# Editing a nanobody against a helix-turn-helix regulator

The target was a helix-turn-helix transcriptional regulator from Alphaproteobacteria.

Target sequence: MIQVLGRISGRWSLYVIMALMRGPMRFSELRRQVHGVSQKMLTQTLRELEEDGIVHRTVTPIIPPRVDYELTDMGRELQAPLTAISEWTERNGDRVARARERYAAAKGI

Starting nanobody: QVQLVESGGGLVQAGGSLRLSCAASGFTISIRNIYWYRQAPGKEREWVAAIRWRGGSTEYADSVKGRFTISRDNAKNTVYLQMNSLKPEDTAVYYCYVPPGSEYWGQGTQVTVSA

Predicted starting complex, target first:
């Protein structure tokens, strides 16, 4: 359980999953959707998500080969928990900001 | 429940035409990439054509390029394969395919092209 959570909560994993909620994408499309990700990190992230059964990779044997990535059925099940987290952050943004201010004041920062 | 049902196969003389249909149920094809494959007796299943959800781009295997046209009708949740100038080597069972997850291949539809 904890190992799966660590994998899907990685720096780029959630952003890739969220991008693929909209439909299948090529690597270049994902790179545009996931701001700031390097080619190396996106490759590693997709490999890990594929290994965990969250992402599926389809190769079309044209020249050059075309590769498309998409969520599996198991991967799409993450939509509900991700939406809940997003809604929490919207409700609590100001509360978090105020807490950070109080902490910084207490530490003399 | 995900289902893909192919239809439109049959026996046709070389040079003839057929239109295959792939009706999808249990999911919406509008945001999916759809593929046609075929399998001749004693051979491995091979890719024939693809249609992409974004922009509707299409690709074809070299052996069918210029003769086959893949299309989709999102309102009918159906994908088509128009096959023209058919050759005996096009004889196969034709399958539609939609990745991923608990993907299903349909039962297939037989296409037989006689000389």
């Amino acid at each position: 359980m904890i190992q799966v959570l660590g994998r899907i909560s990685g720096r780029w994993s959630l952003y890739v999953i969220m991008a693929l909620m909209r439909g299948p994408m090529r690597f270049s499309e994902l790179r545009r959707q996931v701001h700031g990700v390097s080619q190396k990190m996106l490759t590693q992230t997709l490999r890990e998500l594929e290994e965990d059964g969250i992402v599926h990779r389809t190769v079309t044997p044209i020249i050059p080969p075309r590769v498309d990535y998409e969520l599996t059925d198991m991967g799409r099940e993450l939509q509900a928990p991700l939406t809940a987290i997003s809604e929490w952050t919207e409700r609590n943004g100001d509360r978090v900001a105020r807490a950070r201010e109080r902490y910084a004041a207490a530490k003399g920062i | 429940q995900v289902q893909l049902v192919e239809s439109g196969g049959g026996l046709v003389q070389a040079g003839g035409s057929l239109r295959l249909s792939c009706a999808a149920s249990g999911f919406t094809i509008s945001i999916r990439n759809i593929y046609w494959y075929r399998q001749a007796p004693g051979k491995e299943r091979e890719w024939v054509a693809a249609i992409r959800w974004r922009g509707g781009s299409t690709e074809y295997a070299d052996s069918v390029k210029g003769r086959f046209t893949i299309s989709r009708d999102n309102a009918k949740n159906t994908v088509y394969l128009q096959m023209n100038s058919l050759k005996p080597e096009d004889t196969a069972v034709y399958y539609c395919y939609v990745p991923p997850g608990s993907e299903y291949w349909g039962q297939g539809t037989q296409v037989t092209v006689s000389a």

Every structure and binding outcome here came from computational prediction, not measurement.

## The binder's CDR2 and CDR3 loops

The first mutant, E59G/E103H (numbered sequentially along the chain), was computed to be strongly negative for binding against the starting design, the initial incumbent. In CDR2, E59 had rested against target I62 and formed a salt bridge with target R66, while E103 in CDR3 had no lasting partner. The mutant could not be placed reliably on the target. Removing the side chain at 59 was a plausible cause, though the edits were not separated, and neither was kept.

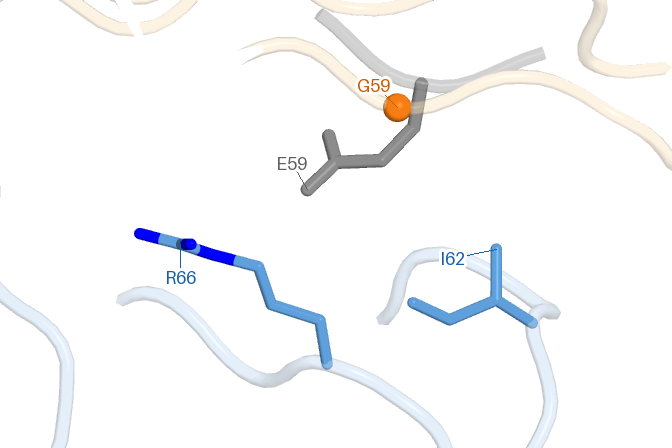
E59G beside target I62 and R66, with the old side chain in gray, the new in orange and the target's residues in blue. These views use one predicted model apiece and draw its polar contacts as dashes; some don't hold up in repeat predictions, and the text doesn't count them.

Next to the incumbent, R52P/P100S was predicted to bind about equally well. In CDR2, R52 had hydrogen-bonded to target T60 and paired with target D68, but it also lay against the positive target R66. Proline merely grazed that arginine, and binder E59 lost its salt bridge. In CDR3, serine gave up P100's packing against target H56, E70 and T72, while binder P99 picked up H56. Relief of repulsion may have offset the losses. The incumbent stayed.

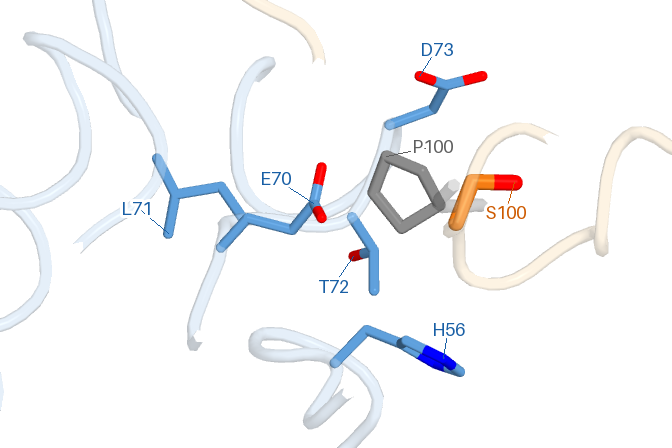
P100S with target H56, E70, T72 and D73.

Predicted affinity for I31T/P100F stayed about the same, so it was not adopted. Position 31 in CDR1 only skimmed the target's R22 to P24 stretch with either side chain. F100 traded proline's contacts for one with target D73, while binder R32 settled against target R76 and binder P99 against target H56. Position 100 seemed able to accept very different side chains.

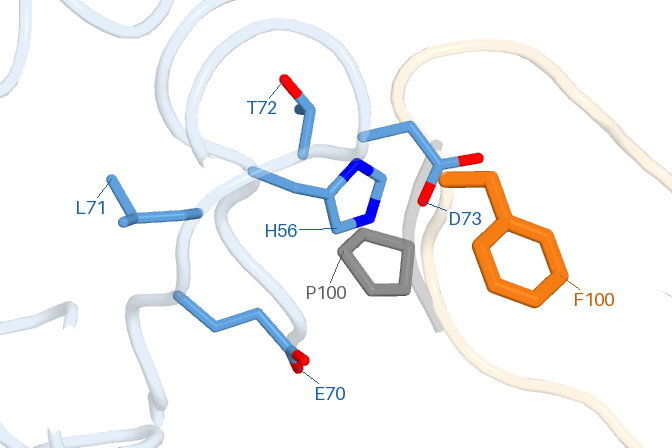
P100F near target H56 and the stretch from E70 to D73.

## Around target P24 and E70

N33E/P100N was predicted to lower affinity sharply and was discarded. N33 in CDR1 had lain against target P24, and P100 against target H56, E70 and T72, but the mutant had no dependable binding geometry. Since position 100 had already tolerated change, suspicion fell on E33, which may have brought a negative charge too near target D68.

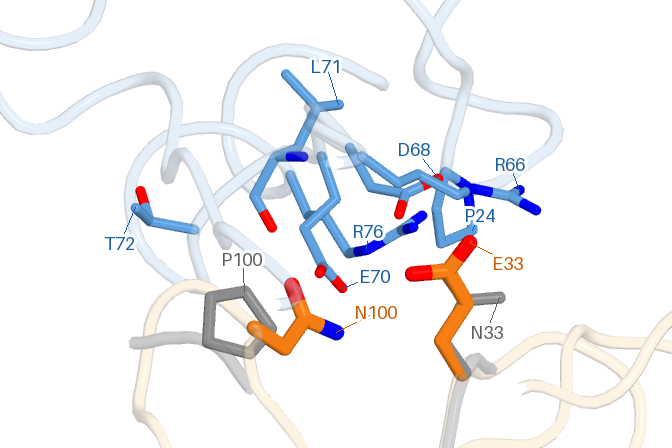
N33E/P100N laid onto the incumbent's pose, with target P24, D68, E70 and T72.

Carrying W53Q/P99L, the binder was severely impaired in modelled binding, and the incumbent stood. W53 in CDR2 had covered target R22, G23 and P24 and hydrogen-bonded to the P24 backbone. P99 in CDR3 had leaned on target E70. No trustworthy complex emerged, and losing either the broad aromatic ring or proline's hold on the loop could have been responsible.

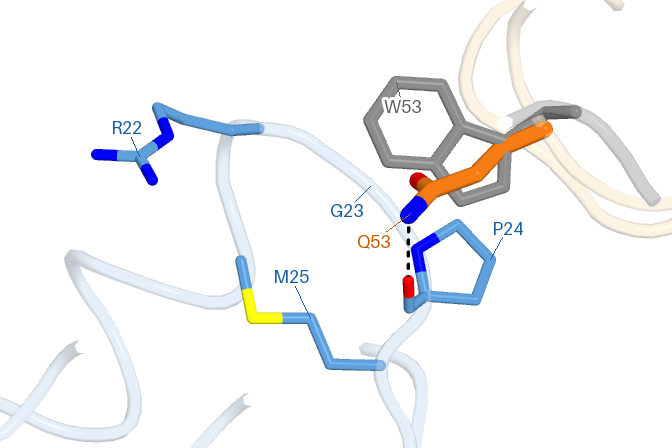
W53Q beside target R22, G23, P24 and M25.

With N33Y/P100R, the binder was expected to bind far worse than the incumbent. The edits put large side chains where N33 had met target P24 and P100 had met target H56, E70 and T72. The resulting placement was too uncertain to reveal new contacts. A second setback involving position 33 hinted at limited room there, and both edits were dropped.

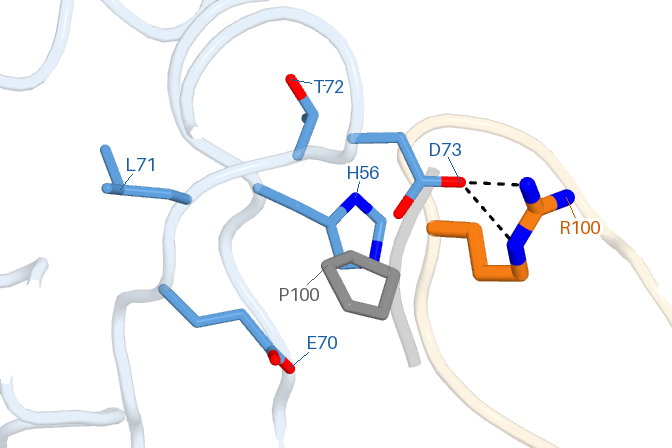
P100R with target H56, E70, T72 and D73.

Computed against the incumbent, W53Y/P100D was flat for binding and was not retained. Tyrosine still covered target G23 and P24, but lost tryptophan's hydrogen bond and its reach to target R22. D100 made a backbone-to-backbone hydrogen bond with target D73, at the price of bringing two acids together. Binder R32 gained a salt bridge to target E70 and contact with target R76, and binder P99 reached target H56. Gains and losses apparently balanced.

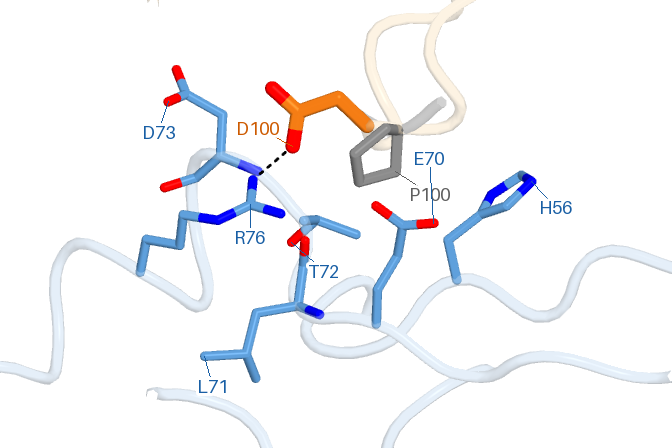
P100D among target H56, E70, D73 and R76.

## The target's strands and the neighbouring loop

Next to the incumbent, I31V/R52F was predicted to bind better. Valine skimmed the target much as isoleucine had. Phenylalanine lay across target T60, R66 and D68, giving up arginine's hydrogen bond and salt bridge but removing a positive charge beside R66. Binder N33 gained a hydrogen bond to target D68, although binder E59 lost its salt bridge and binder E103 came near the like-charged target D73. The contacts suggested that neutral packing at 52 suited this surface of mixed charge, but neither edit was tested alone. This mutant became the incumbent.

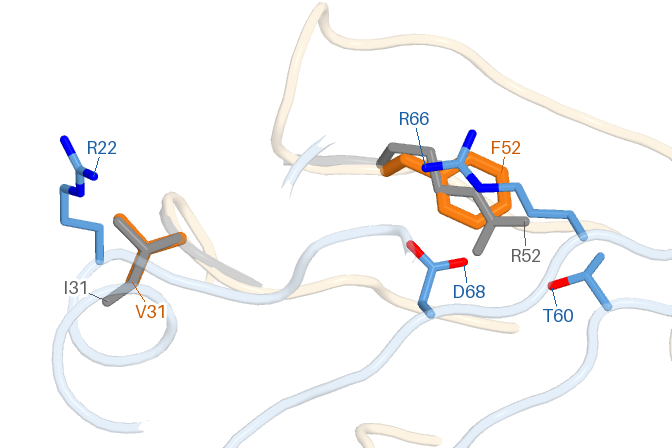
I31V/R52F with target R22, T60, R66 and D68.

Predicted affinity for N33L/E59V fell steeply, and it was set aside. N33 had been touching target P24 and hydrogen-bonding to target D68, while E59 rested on target I62. The mutant found no convincing position. Leucine is close to asparagine in size but cannot make that hydrogen bond, so polarity may have mattered at 33. The valine could also have contributed.

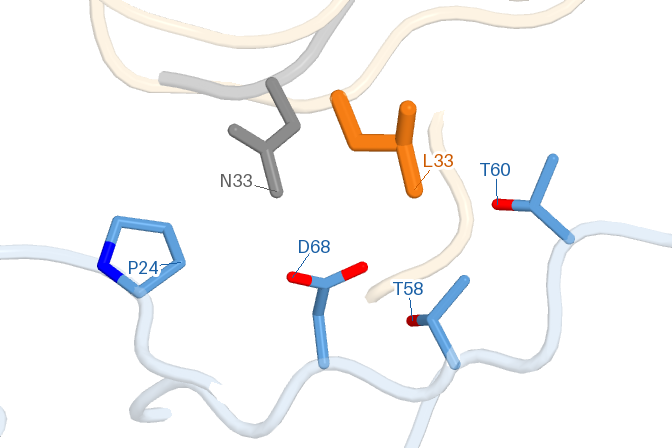
N33L among target P24, T58, T60 and D68.

V31P/Y35A, both in CDR1, was classed by the prediction as affinity-lowering and was not kept. Proline made firmer contact with target G23, and binder R32 paired with target D73. However, alanine could not reach target T58 as Y35 had, and binder W53 came away from target R22 and G23. The lost aromatic packing probably outweighed the additions.

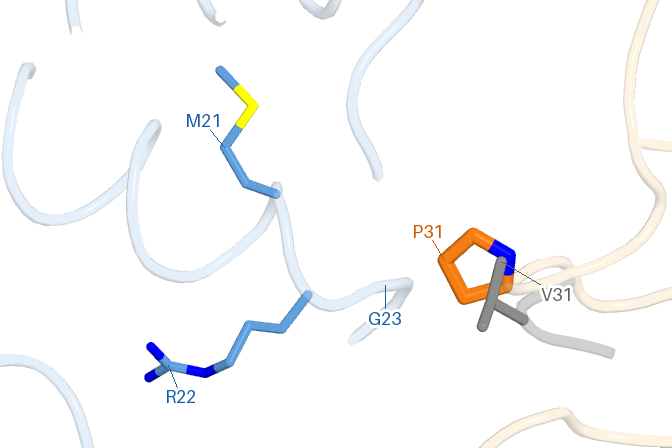
V31P beside target M21, R22 and G23.

Carrying W53A/Y104K, the binder was essentially unchanged in computed binding, and the incumbent remained. Alanine kept only a glancing contact with target P24 in place of tryptophan's packing and hydrogen bond. In CDR3, lysine lost the hydrogen bond and packing that Y104 had made with target D73. Binder E103 no longer sat near that acid, but the contacts did not readily explain why so much could be removed at no cost.

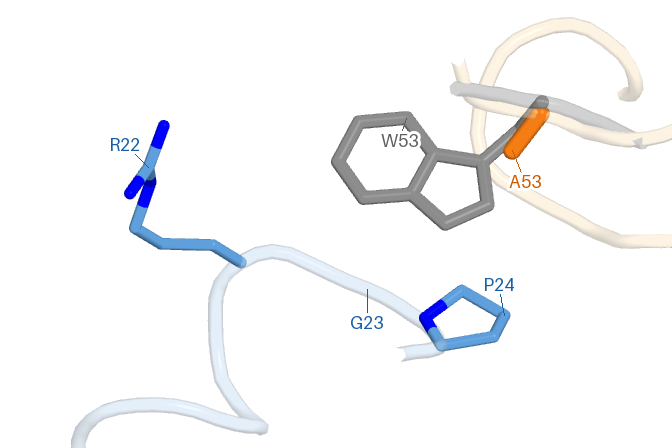
W53A facing target R22, G23 and P24.

With V31I/P99I, the binder was expected to bind worse than the incumbent. The restored I31 again only brushed the target. I99 kept proline's contacts with target T58 and E70 and added target H56, so lost contacts could not account for the decline. Proline's ring restricts the backbone and may have held CDR3 in a useful shape. Neither edit was carried forward.

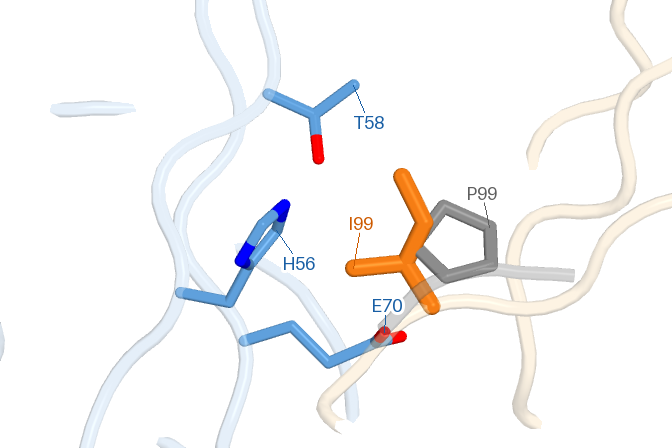
P99I against target H56, T58 and E70.

F52Y/P99K was computed to be strongly negative for binding and was rejected. It added a hydroxyl to the ring lying on target T60, R66 and D68, and put a flexible, charged residue where proline had met target T58 and E70. No reliable arrangement resulted. This fitted a need for proline at 99, although the hydroxyl could not be cleared of blame.

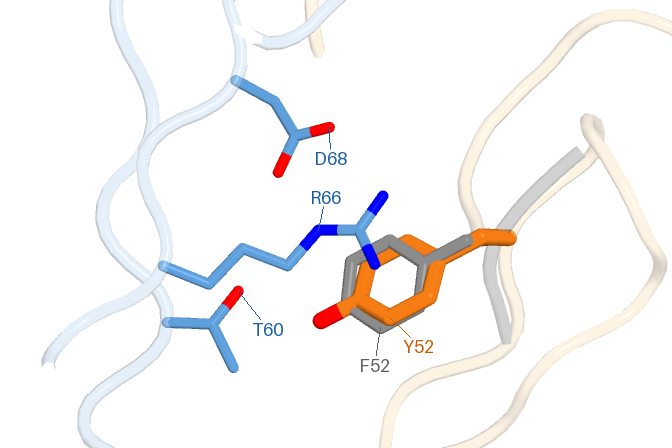
F52Y laid onto the incumbent's pose, with target T60, R66 and D68.

## The target surface around H56, E70 and D73

Next to the incumbent, P100R/E103R was predicted to bind about as well, and it was not adopted. R100 exchanged proline's contacts with target H56 and T72 for packing, a salt bridge and a backbone hydrogen bond with target D73, while binder P99 took up H56. R103 had no stable partner but removed an acid from beside D73. These gains may have been cancelled by R100's closeness to the positive target R76 and the loss of binder Y104's hydrogen bond.

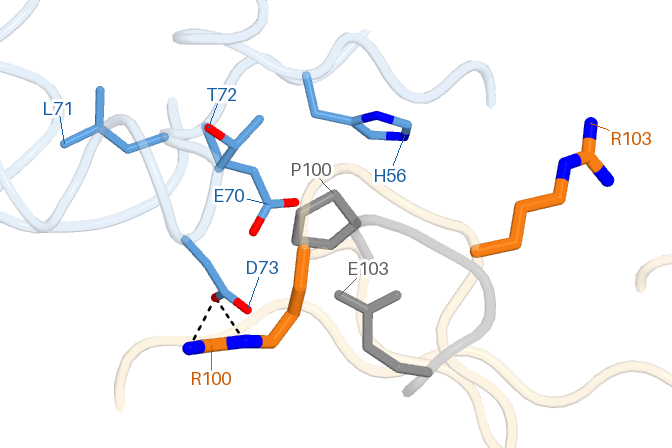
P100R/E103R with target H56, E70, T72 and D73.

Predicted affinity for R32N/P100L went down, leaving the incumbent in place. R32 in CDR1 had formed a salt bridge with target E70 despite lying near target R76, whereas asparagine only grazed target P24 and E70. Leucine replaced proline's packing against target H56 and T72 with a backbone hydrogen bond to E70. Given the tolerance seen at 100, the lost salt bridge was the likelier cause.

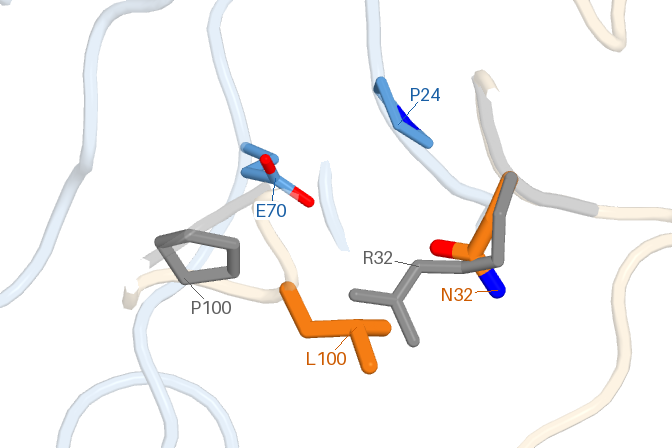
R32N/P100L near target P24 and E70, with the old binder laid onto the new pose.

Y35L/P99S was predicted to be strongly affinity-lowering and was discarded. Both original residues had rested on target T58, and P99 also on target E70. The mutant's position on the target was too uncertain to interpret. Removing both rings may have undermined the support that CDR1 and CDR3 shared on this strand.

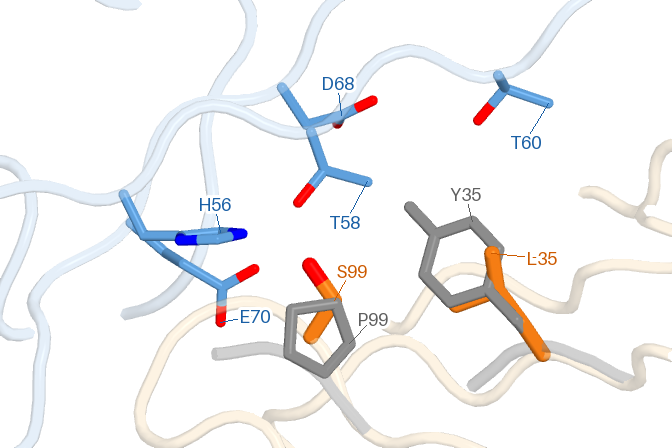
Y35L/P99S laid onto the incumbent's pose, with target H56, T58, T60 and E70.

Carrying G55D/P100R, the binder was improved in modelled binding and became the incumbent. R100 again left proline's partners to engage target D73 through packing, a salt bridge and a backbone hydrogen bond, this time without the close approach to target R76. Binder E103 was no longer near D73, Y104 lost its hydrogen bond, and P99 shifted from target T58 to H56. In CDR2, position 55 made no lasting contact before or after, but neighbouring R54 now lay against target E29. Charge pairing at D73 was an appealing explanation, yet P100R had brought no gain with other partners, so D55 may have helped indirectly.

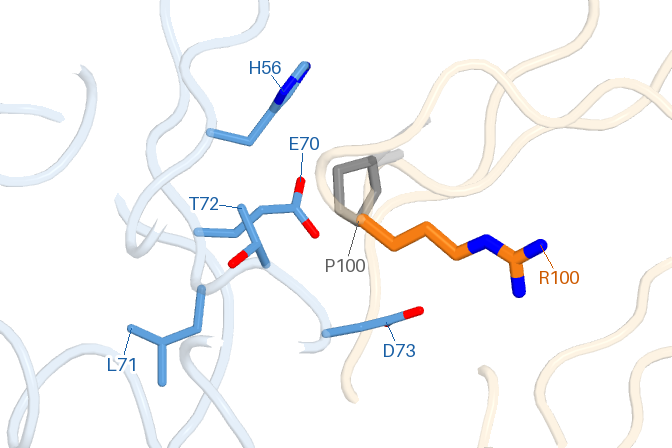
P100R beside target H56, E70, T72 and D73.

With Y35F/P99S, the binder was expected to bind worse than this incumbent. Phenylalanine kept tyrosine's contact with target T58 and added target T60, and serine replaced proline's packing with hydrogen bonds to target H56, T58 and E70. Elsewhere, binder F52 lost contact with target D68 and binder R32 with target R76. Binder R100 traded its backbone bond with target D73 for one with the like-charged R76. The new hydrogen bonds apparently did not repay these shifts or proline's lost rigidity, and the edits were dropped.

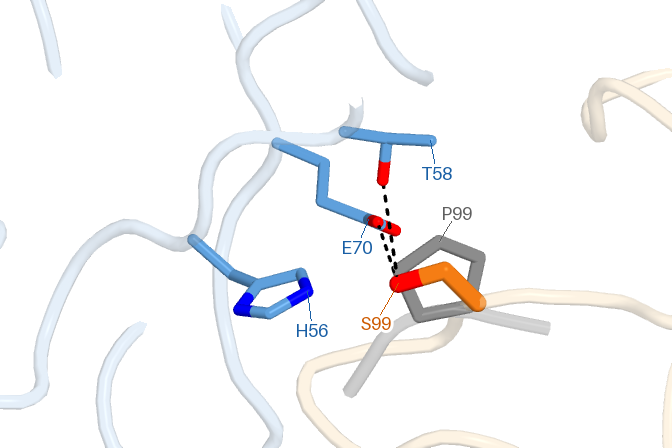
P99S with target H56, T58 and E70.

## The whole interface

The best design carried I31V/R52F/G55D/P100R. It was predicted to bind far better than the starting nanobody, with a confidently modelled interface.

Final nanobody: QVQLVESGGGLVQAGGSLRLSCAASGFTISVRNIYWYRQAPGKEREWVAAIFWRDGSTEYADSVKGRFTISRDNAKNTVYLQMNSLKPEDTAVYYCYVPRGSEYWGQGTQVTVSA

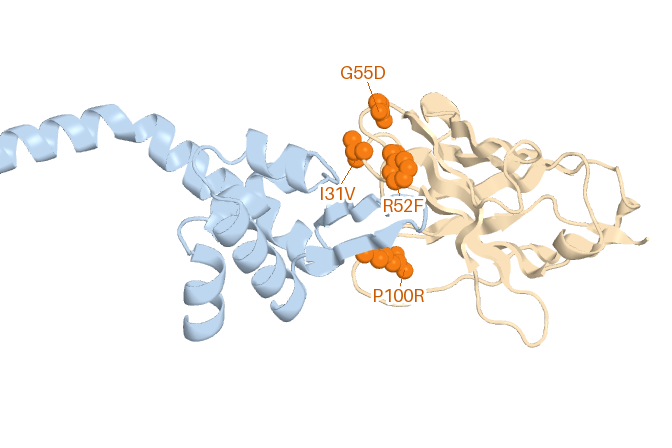
The final complex, with the target in pale blue, the binder in pale orange and the side chains that differ from the start as orange spheres.

Against the target's strands, the predictions favored ring-shaped binder side chains: Y35 on target T58, an uncharged F52 on target R66 and D68, and a rigid P99 on target H56 and E70. Framework W47, never edited, covered target T60, P61 and I62, with binder E59 also touching I62. A small, neutral hydrogen-bonding residue seemed to suit position 33, between target P24 and D68.

Around these, the favored design set arginines against the target's acids: binder R32 with E70, R54 with E29 and R100 with D73, the last in the company of binder D55. W53 covered the target's P24 loop, although mutants with tyrosine or alanine there held level.

The predictions disfavored every mutant that replaced binder R32, N33, Y35, E59 or P99, even when it added contacts. Because edits always came in pairs, these preferences remained inferences. They argued for preserving those residues, especially the proline, and for caution in adding positive charge close to target R66 or R76.